Interviewer: The target is the bacterial sigma 54 modulation protein / S30EA ribosomal protein: MKVQLNTDKNVQADESLVNHAQEALETALGRFGDQILRVEVHVSDVNGGKSGDNDKHCTMEARVENRPPVVASHDADTVRAAVTGAARKLQRVLDSSFGKLGA

The starting nanobody, numbered sequentially, is: QLQLVETGGGLVKPGGSLRLSCVVSGFTLRDGLYAWVRQAPGKELEWVSSILVKTGSTYYEDSVKGRFTISTDNAKNTLYLQMSSLKPEDTAVYYCARWDEDSDEADFYHWGQGTQVTVSS

A model of the two together, with the target as the first chain:
């Protein structure tokens, strides 16, 4: 599957983060095979000014062959945890939706 | 409380056009993933089209590509489905829906009430 990583100016996209996103998505979605055409990953730092908040936000949009797109998101204290959490939610959504809405 | 209300359905002859509207209340339209889904008599729900409003990305089921256009008007908090070159097999109840991956509902959507579209000569 193709993975595209996008970040806002408050988050640095480097090779380590790209590799982490690819591994998290392969673990979460690999069993769907070629049905997953593309996953767009958007990572941002929502607002570092509020104390105690999970301020790293990850949204993932999965394009599935001839099916509705799905979106999942997760907030966490770190970018890597936000990415992992979003990938897990995306897996749960895809596990459920593949049996519900046919194309 | 989120509410979705569809309007614009009706009876139209084959080859005709309709525009469906979905007024969203309780939420701003921004930052959502919205869909049109239809159910023909005696059939299961069929996904038609989706839009990710933040990016403007649009998605269509193959049988409606080139005939249907999904769009939004953020100022009116309204989602649209412009349908053209309508065929008898497009006859269905059309629902607008908002994606919510945290919904307690098994399908992850908040649904409108639906509007009937009938394509018949």
């Amino acid at each position: 599957m193709k993975v595209q990583l996008n970040t806002d100016k408050n988050v640095q996209a480097d090779e380590s983060l790209v590799n982490h996103a690819q591994e998290a998505l392969e673990t979460a979605l690999g069993r769907f095979g070629d049905q997953i055409l593309r996953v767009e990953v958007h990572v941002s730092d929502v607002n570092g000014g509020k104390s105690g908040d999970n301020d790293k936000h990850c949204t993932m949009e999965a394009r599935v062959e001839n099916r509705p797109p799905v979106v999942a998101s997760h907030d966490a204290d770190t970018v890597r945890a936000a990415v992992t959490g979003a990938a897990r939610k995306l897996q749960r959504v895809l596990d459920s939706s593949f049996g519900k809405l046919g194309a | 409380q989120l509410q979705l209300v569809e309007t614009g359905g009706g009876l139209v002859k084959p080859g005709g056009s309709l525009r469906l509207s979905c007024v969203v209340s309780g939420f701003t339209l921004r930052d959502g993933l919205y869909a049109w889904v239809r159910q023909a008599p005696g059939k299961e729900l069929e996904w038609v089209s989706s839009i990710l409003v933040k990016t403007g990305s649009t998605y269509y089921e193959d049988s409606v590509k080139g005939r249907f256009t999904i769009s939004t008007d953020n100022a009116k908090n309204t989602l649209y489905l412009q349908m053209s070159s309508l065929k008898p097999e497009d006859t269905a109840v059309y629902y607008c829906a908002r994606w919510d991956e945290d919904s307690d509902e098994a399908d992850f959507y908040h649904w409108g009430q639906g509007t009937q579209v009938t394509v018949s000569s």

Designer: Every structure and binding effect here is a computational prediction, not a measurement.

Interviewer: What does F108->T do in the binder's CDR3?

Designer: It is predicted to impair binding. F108 rests against target V93 and S96, and with threonine the binder cannot be placed reliably. Threonine may be too small to cover that helix surface.

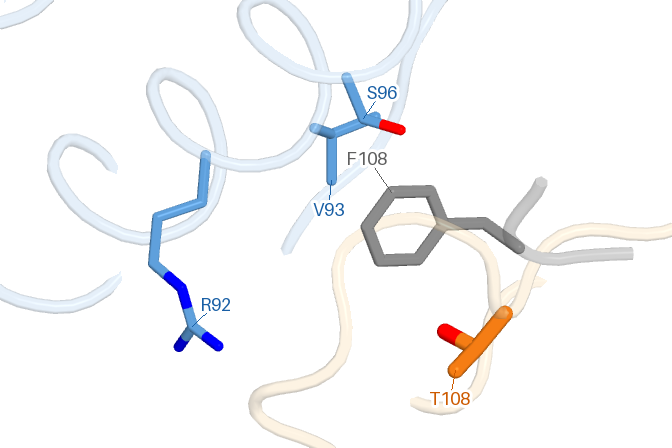
F108->T near target R92, V93 and S96, with the old side chain gray, the new orange and target residues blue. In every panel, a dashed line is a polar contact in that particular model; the text goes by what most predictions agree on, which may be fewer bonds.

Interviewer: And T55->Y, in CDR2?

Designer: That is predicted to bind better and becomes the template. Threonine has no steady contact, whereas tyrosine lies against target H42 and T59, probably because its ring can reach those strands. Binder S57 also gains a hydrogen bond to target E61, while framework contacts with target N66 and R67 disappear.

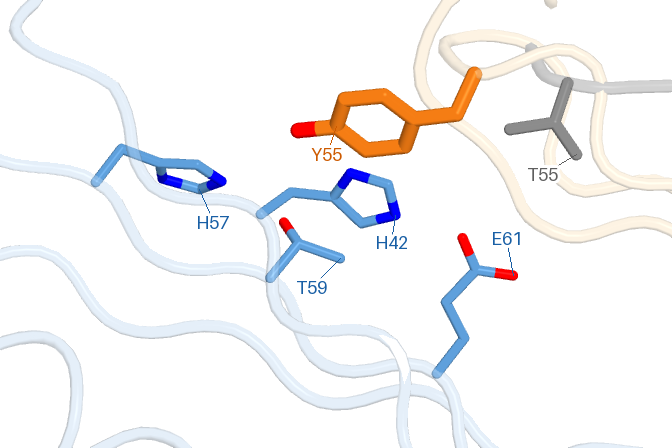
T55->Y beside target H42, H57, T59 and E61.

Interviewer: How about E105->Y with D107->T in CDR3?

Designer: Predicted binding is far worse. Both acids only graze target K100, yet the variant has no dependable pose. Their negative charge may matter near this lysine.

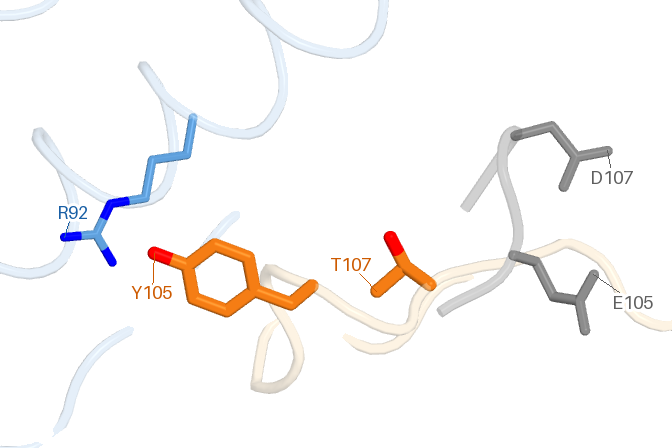
E105->Y and D107->T overlaid on the template's pose, with target R92.

Interviewer: What about S50->G and Y59->R in CDR2, plus F108->V?

Designer: Together they are predicted to impair binding severely, leaving the placement uncertain. Binder S50 and Y59 normally meet target P69, and Y59 also hydrogen-bonds to target E61 and leans on R63. That arginine might repel the new one, but no substitution is isolated.

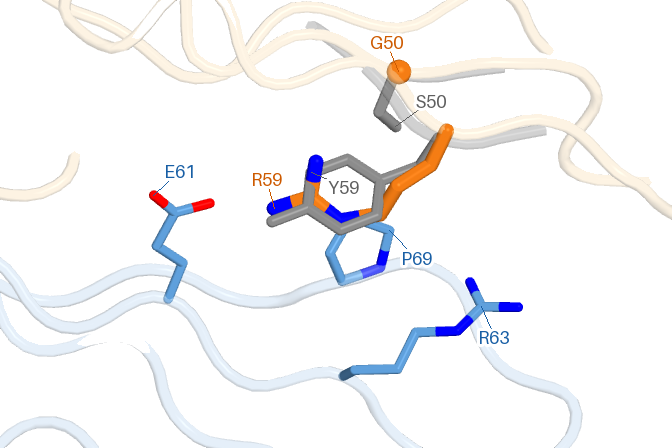
S50->G and Y59->R overlaid on the template's pose, with target E61, R63 and P69.

Interviewer: And K54->E in CDR2, with W99->F and Y109->W in CDR3?

Designer: This variant is predicted to bind worse. Binder position 54 loses a faint contact with target H57. F99 still covers target V70, V71 and V93 but lacks tryptophan's hydrogen bond to the V71 backbone, while W109 settles against target P68. The contacts don't single out a cause.

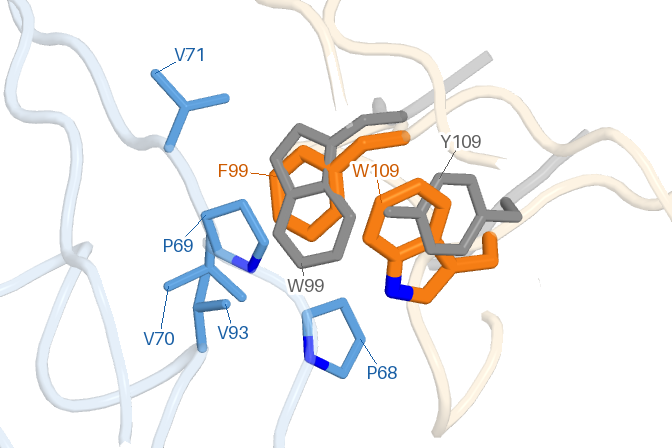
W99->F and Y109->W with target P68, P69, V70, V71 and V93.

Interviewer: What happens with S57->R in CDR2?

Designer: Binding is predicted to be worse. Serine hydrogen-bonds to target E61. Arginine could pair with that acid in principle, but no reliable pose emerges, perhaps because it is too bulky.

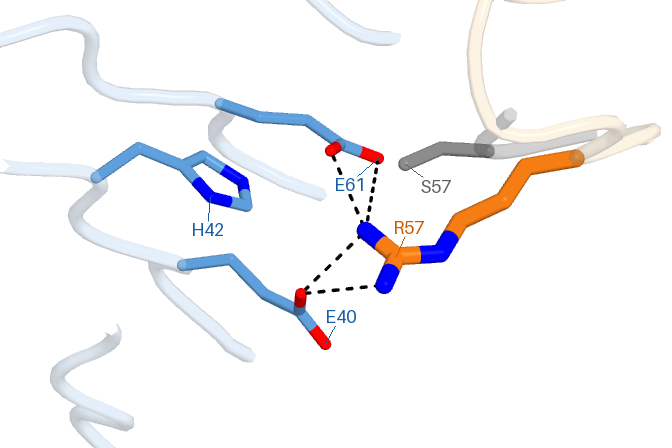
S57->R near target E40, H42 and E61.

Interviewer: And Y59->Q with F108->Y?

Designer: Predicted binding is about unchanged, so the template stays. Q59 only skims target E40, E61 and R63, Y108 has no steady contact, and binder D102 loses its salt bridge to target K89. New hydrogen bonds, from binder S57 to target E40 and binder Y109 to the target's P69 backbone, may compensate.

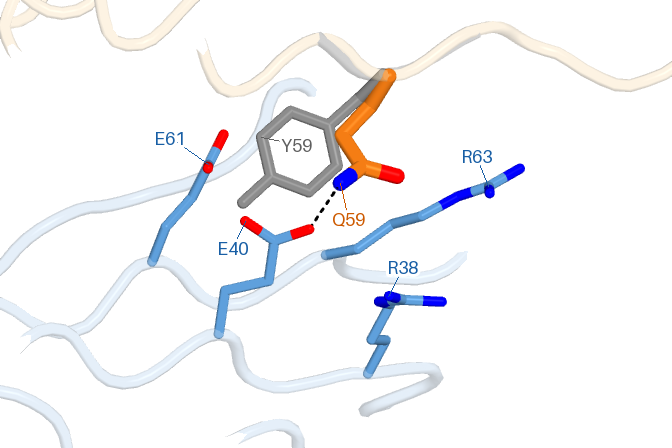
Y59->Q with target R38, E40, E61 and R63, the template overlaid on the new pose.

Interviewer: What does V53->S in CDR2 do alongside W99->F?

Designer: The pair is predicted to improve binding, and both enter the template. Position 53 has no steady contact before or after. F99 gives up the backbone hydrogen bond but keeps target V70, V71 and V93, and binder L33 gains contact with V70. A phenyl ring seems sufficient for these hydrophobic valines, though either substitution could explain the gain.

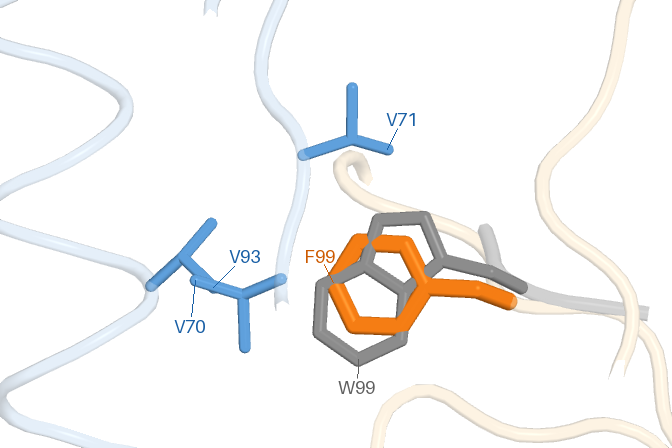
W99->F against target V70, V71 and V93.

Interviewer: How do S50->F, Y55->H and CDR3's E101->Q fare?

Designer: They are predicted to impair binding greatly, with no trustworthy pose. Binder E101 lies along target A72 and S73, hydrogen-bonds to the S73 backbone and forms a salt bridge with K89. Neutral glutamine cannot keep that bridge. Crowding at target P69 by F50, or the smaller ring at binder position 55, could also contribute.

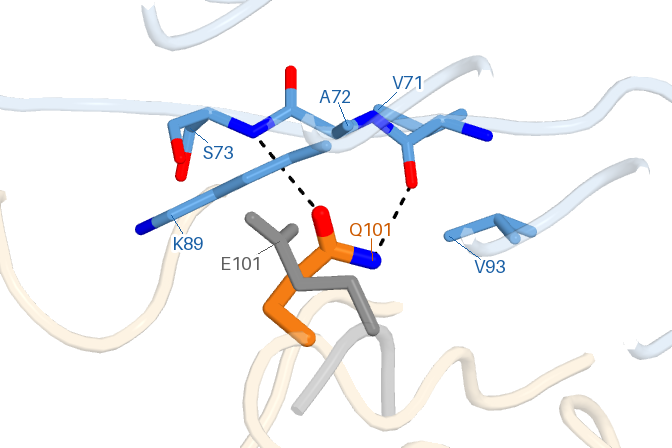
E101->Q with target V71, A72, S73, K89 and V93.

Interviewer: And Y59->I, D102->W and F108->Y?

Designer: That combination is predicted to bind far worse. I59 keeps target R63 but loses E61 and P69, and W102 trades the salt bridge with target K89 for a glancing contact with R92. Y108 adds a hydrogen bond to target S96, apparently too little to compensate.

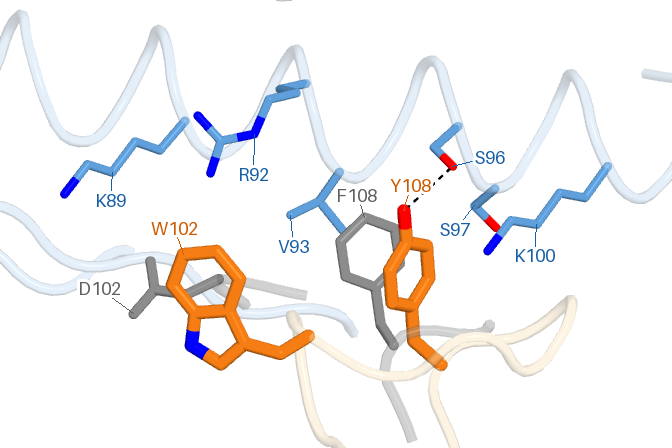
D102->W and F108->Y with target K89, R92, V93, S96, S97 and K100.

Interviewer: What about Y109->H alone?

Designer: It is predicted to bind much worse, and its placement is unresolved. Tyrosine merely brushes target P68, P69 and L101, so the contacts don't explain such a large effect.

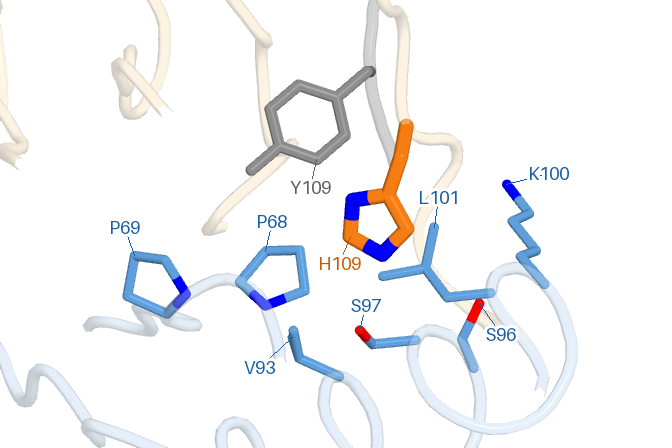
Y109->H amid target residues including P68, P69 and L101.

Interviewer: And G56->N in CDR2, with S103->A and Y109->W in CDR3?

Designer: Predicted binding improves, and all three join the template. Position 56 still has no steady contact, A103 gains a backbone hydrogen bond to target R92, and W109 lightly touches target P68 and P69. Alanine may favor a useful loop shape, but the credit cannot be assigned. Since W99->F and Y109->W both appear in improved designs, K54->E becomes the likelier suspect in their earlier joint trial.

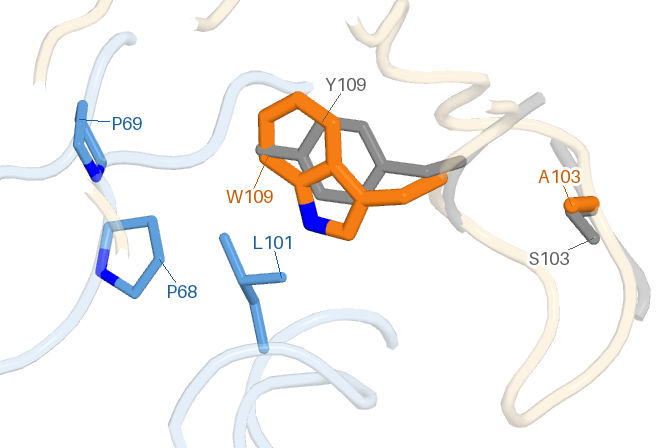
S103->A and Y109->W with target P68, P69 and L101.

Interviewer: What comes of Y55->R, Y59->F and F99->R?

Designer: Far worse predicted binding, without a credible pose. The rings covering target H42, T59 and the valine patch are gone, as is the hydroxyl that bonds to target E61. Burying arginine among valines is plausibly costly.

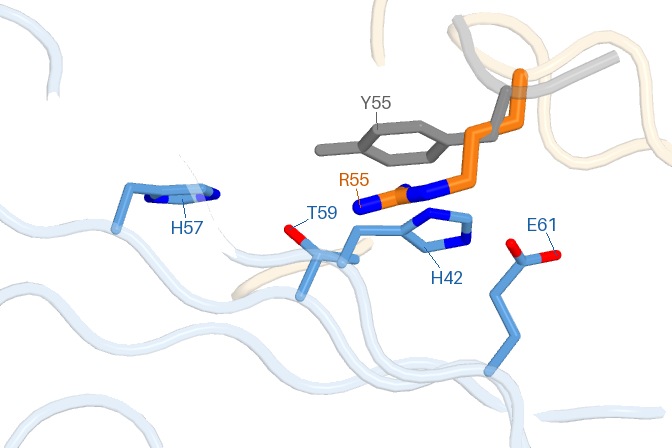
Y55->R overlaid on the template's pose, with target H42, H57, T59 and E61.

Interviewer: And E101->Y by itself?

Designer: It is predicted to impair binding sharply. Tyrosine still touches target K89 and keeps a backbone hydrogen bond to R92, but the salt bridge and the contacts with target A72 and S73 vanish, and the binder shifts. This suggests the site needs glutamate's charge and shape.

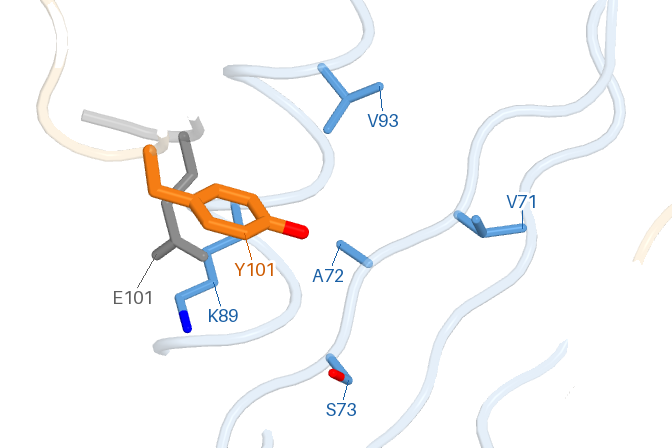
E101->Y with target V71, A72, S73, K89 and V93, the template overlaid on the new pose.

Interviewer: How does S57->N do?

Designer: It is predicted to bind far worse, although asparagine hydrogen-bonds to target E40 as well as E61. Binder Y55 loses target T59, and framework W47 loses target R63. As with arginine, a side chain larger than serine may disturb the surrounding fit.

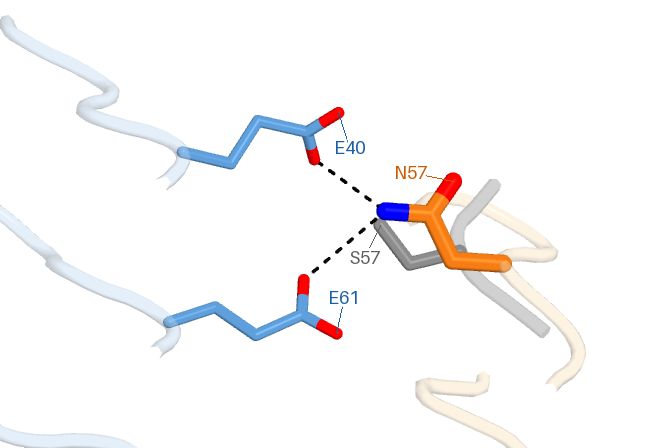
S57->N beside target E40 and E61.

Interviewer: And L52->R in CDR2, with Y55->L and D107->Q?

Designer: Binding is predicted to be much worse, with no clear docking. In the template, L52 rests on target E61, Y55 covers target H42 and T59, and D107 forms a salt bridge with target K100. Disrupting any of these could contribute.

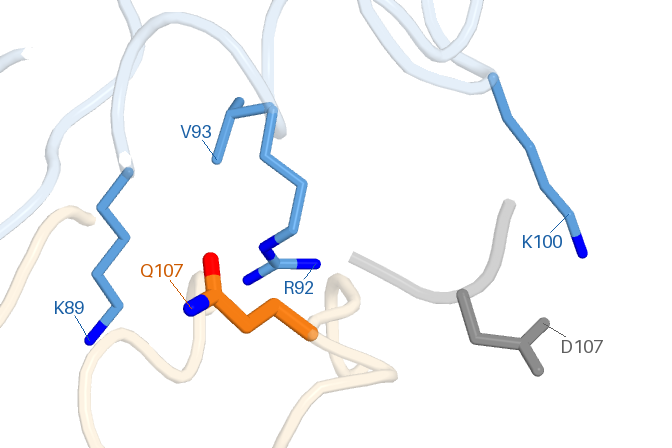
D107->Q overlaid on the template's pose, with target K89, R92, V93 and K100.

Interviewer: Which design is best overall?

Designer: The one carrying V53->S, T55->Y, G56->N, W99->F, S103->A and Y109->W. It is predicted to bind far better than the start, with moderate confidence in its modelled interface: QLQLVETGGGLVKPGGSLRLSCVVSGFTLRDGLYAWVRQAPGKELEWVSSILSKYNSTYYEDSVKGRFTISTDNAKNTLYLQMSSLKPEDTAVYYCARFDEDADEADFWHWGQGTQVTVSS

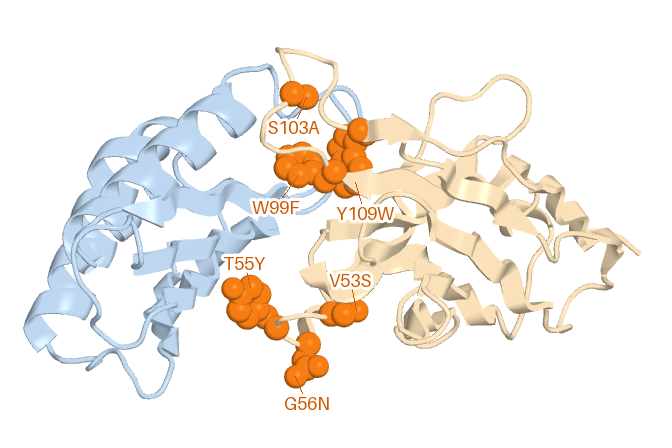
The final complex, target pale blue and binder pale orange, with side chains that differ from the start as orange spheres.

Interviewer: What does this target want from a binder?

Designer: The predictions favor aromatic rings at the binder's main contacts: Y55 on target H42 and T59, F99 on target V70, V71 and V93, and F108 on target V93 and S96. Binder Y59 suits target E61, R63 and P69, although Y59->Q with F108->Y is tolerated. They also favor a small serine at binder position 57, facing target E61, and a large ring at 109.

Acids in CDR3 suit the target's lysines, with E101 and D102 facing K89 and D107 facing K100. The predictions argue against removing those acids, enlarging S57, shrinking F108 or putting histidine at 109. Every variant that adds arginine also fares worse, though usually with other substitutions alongside.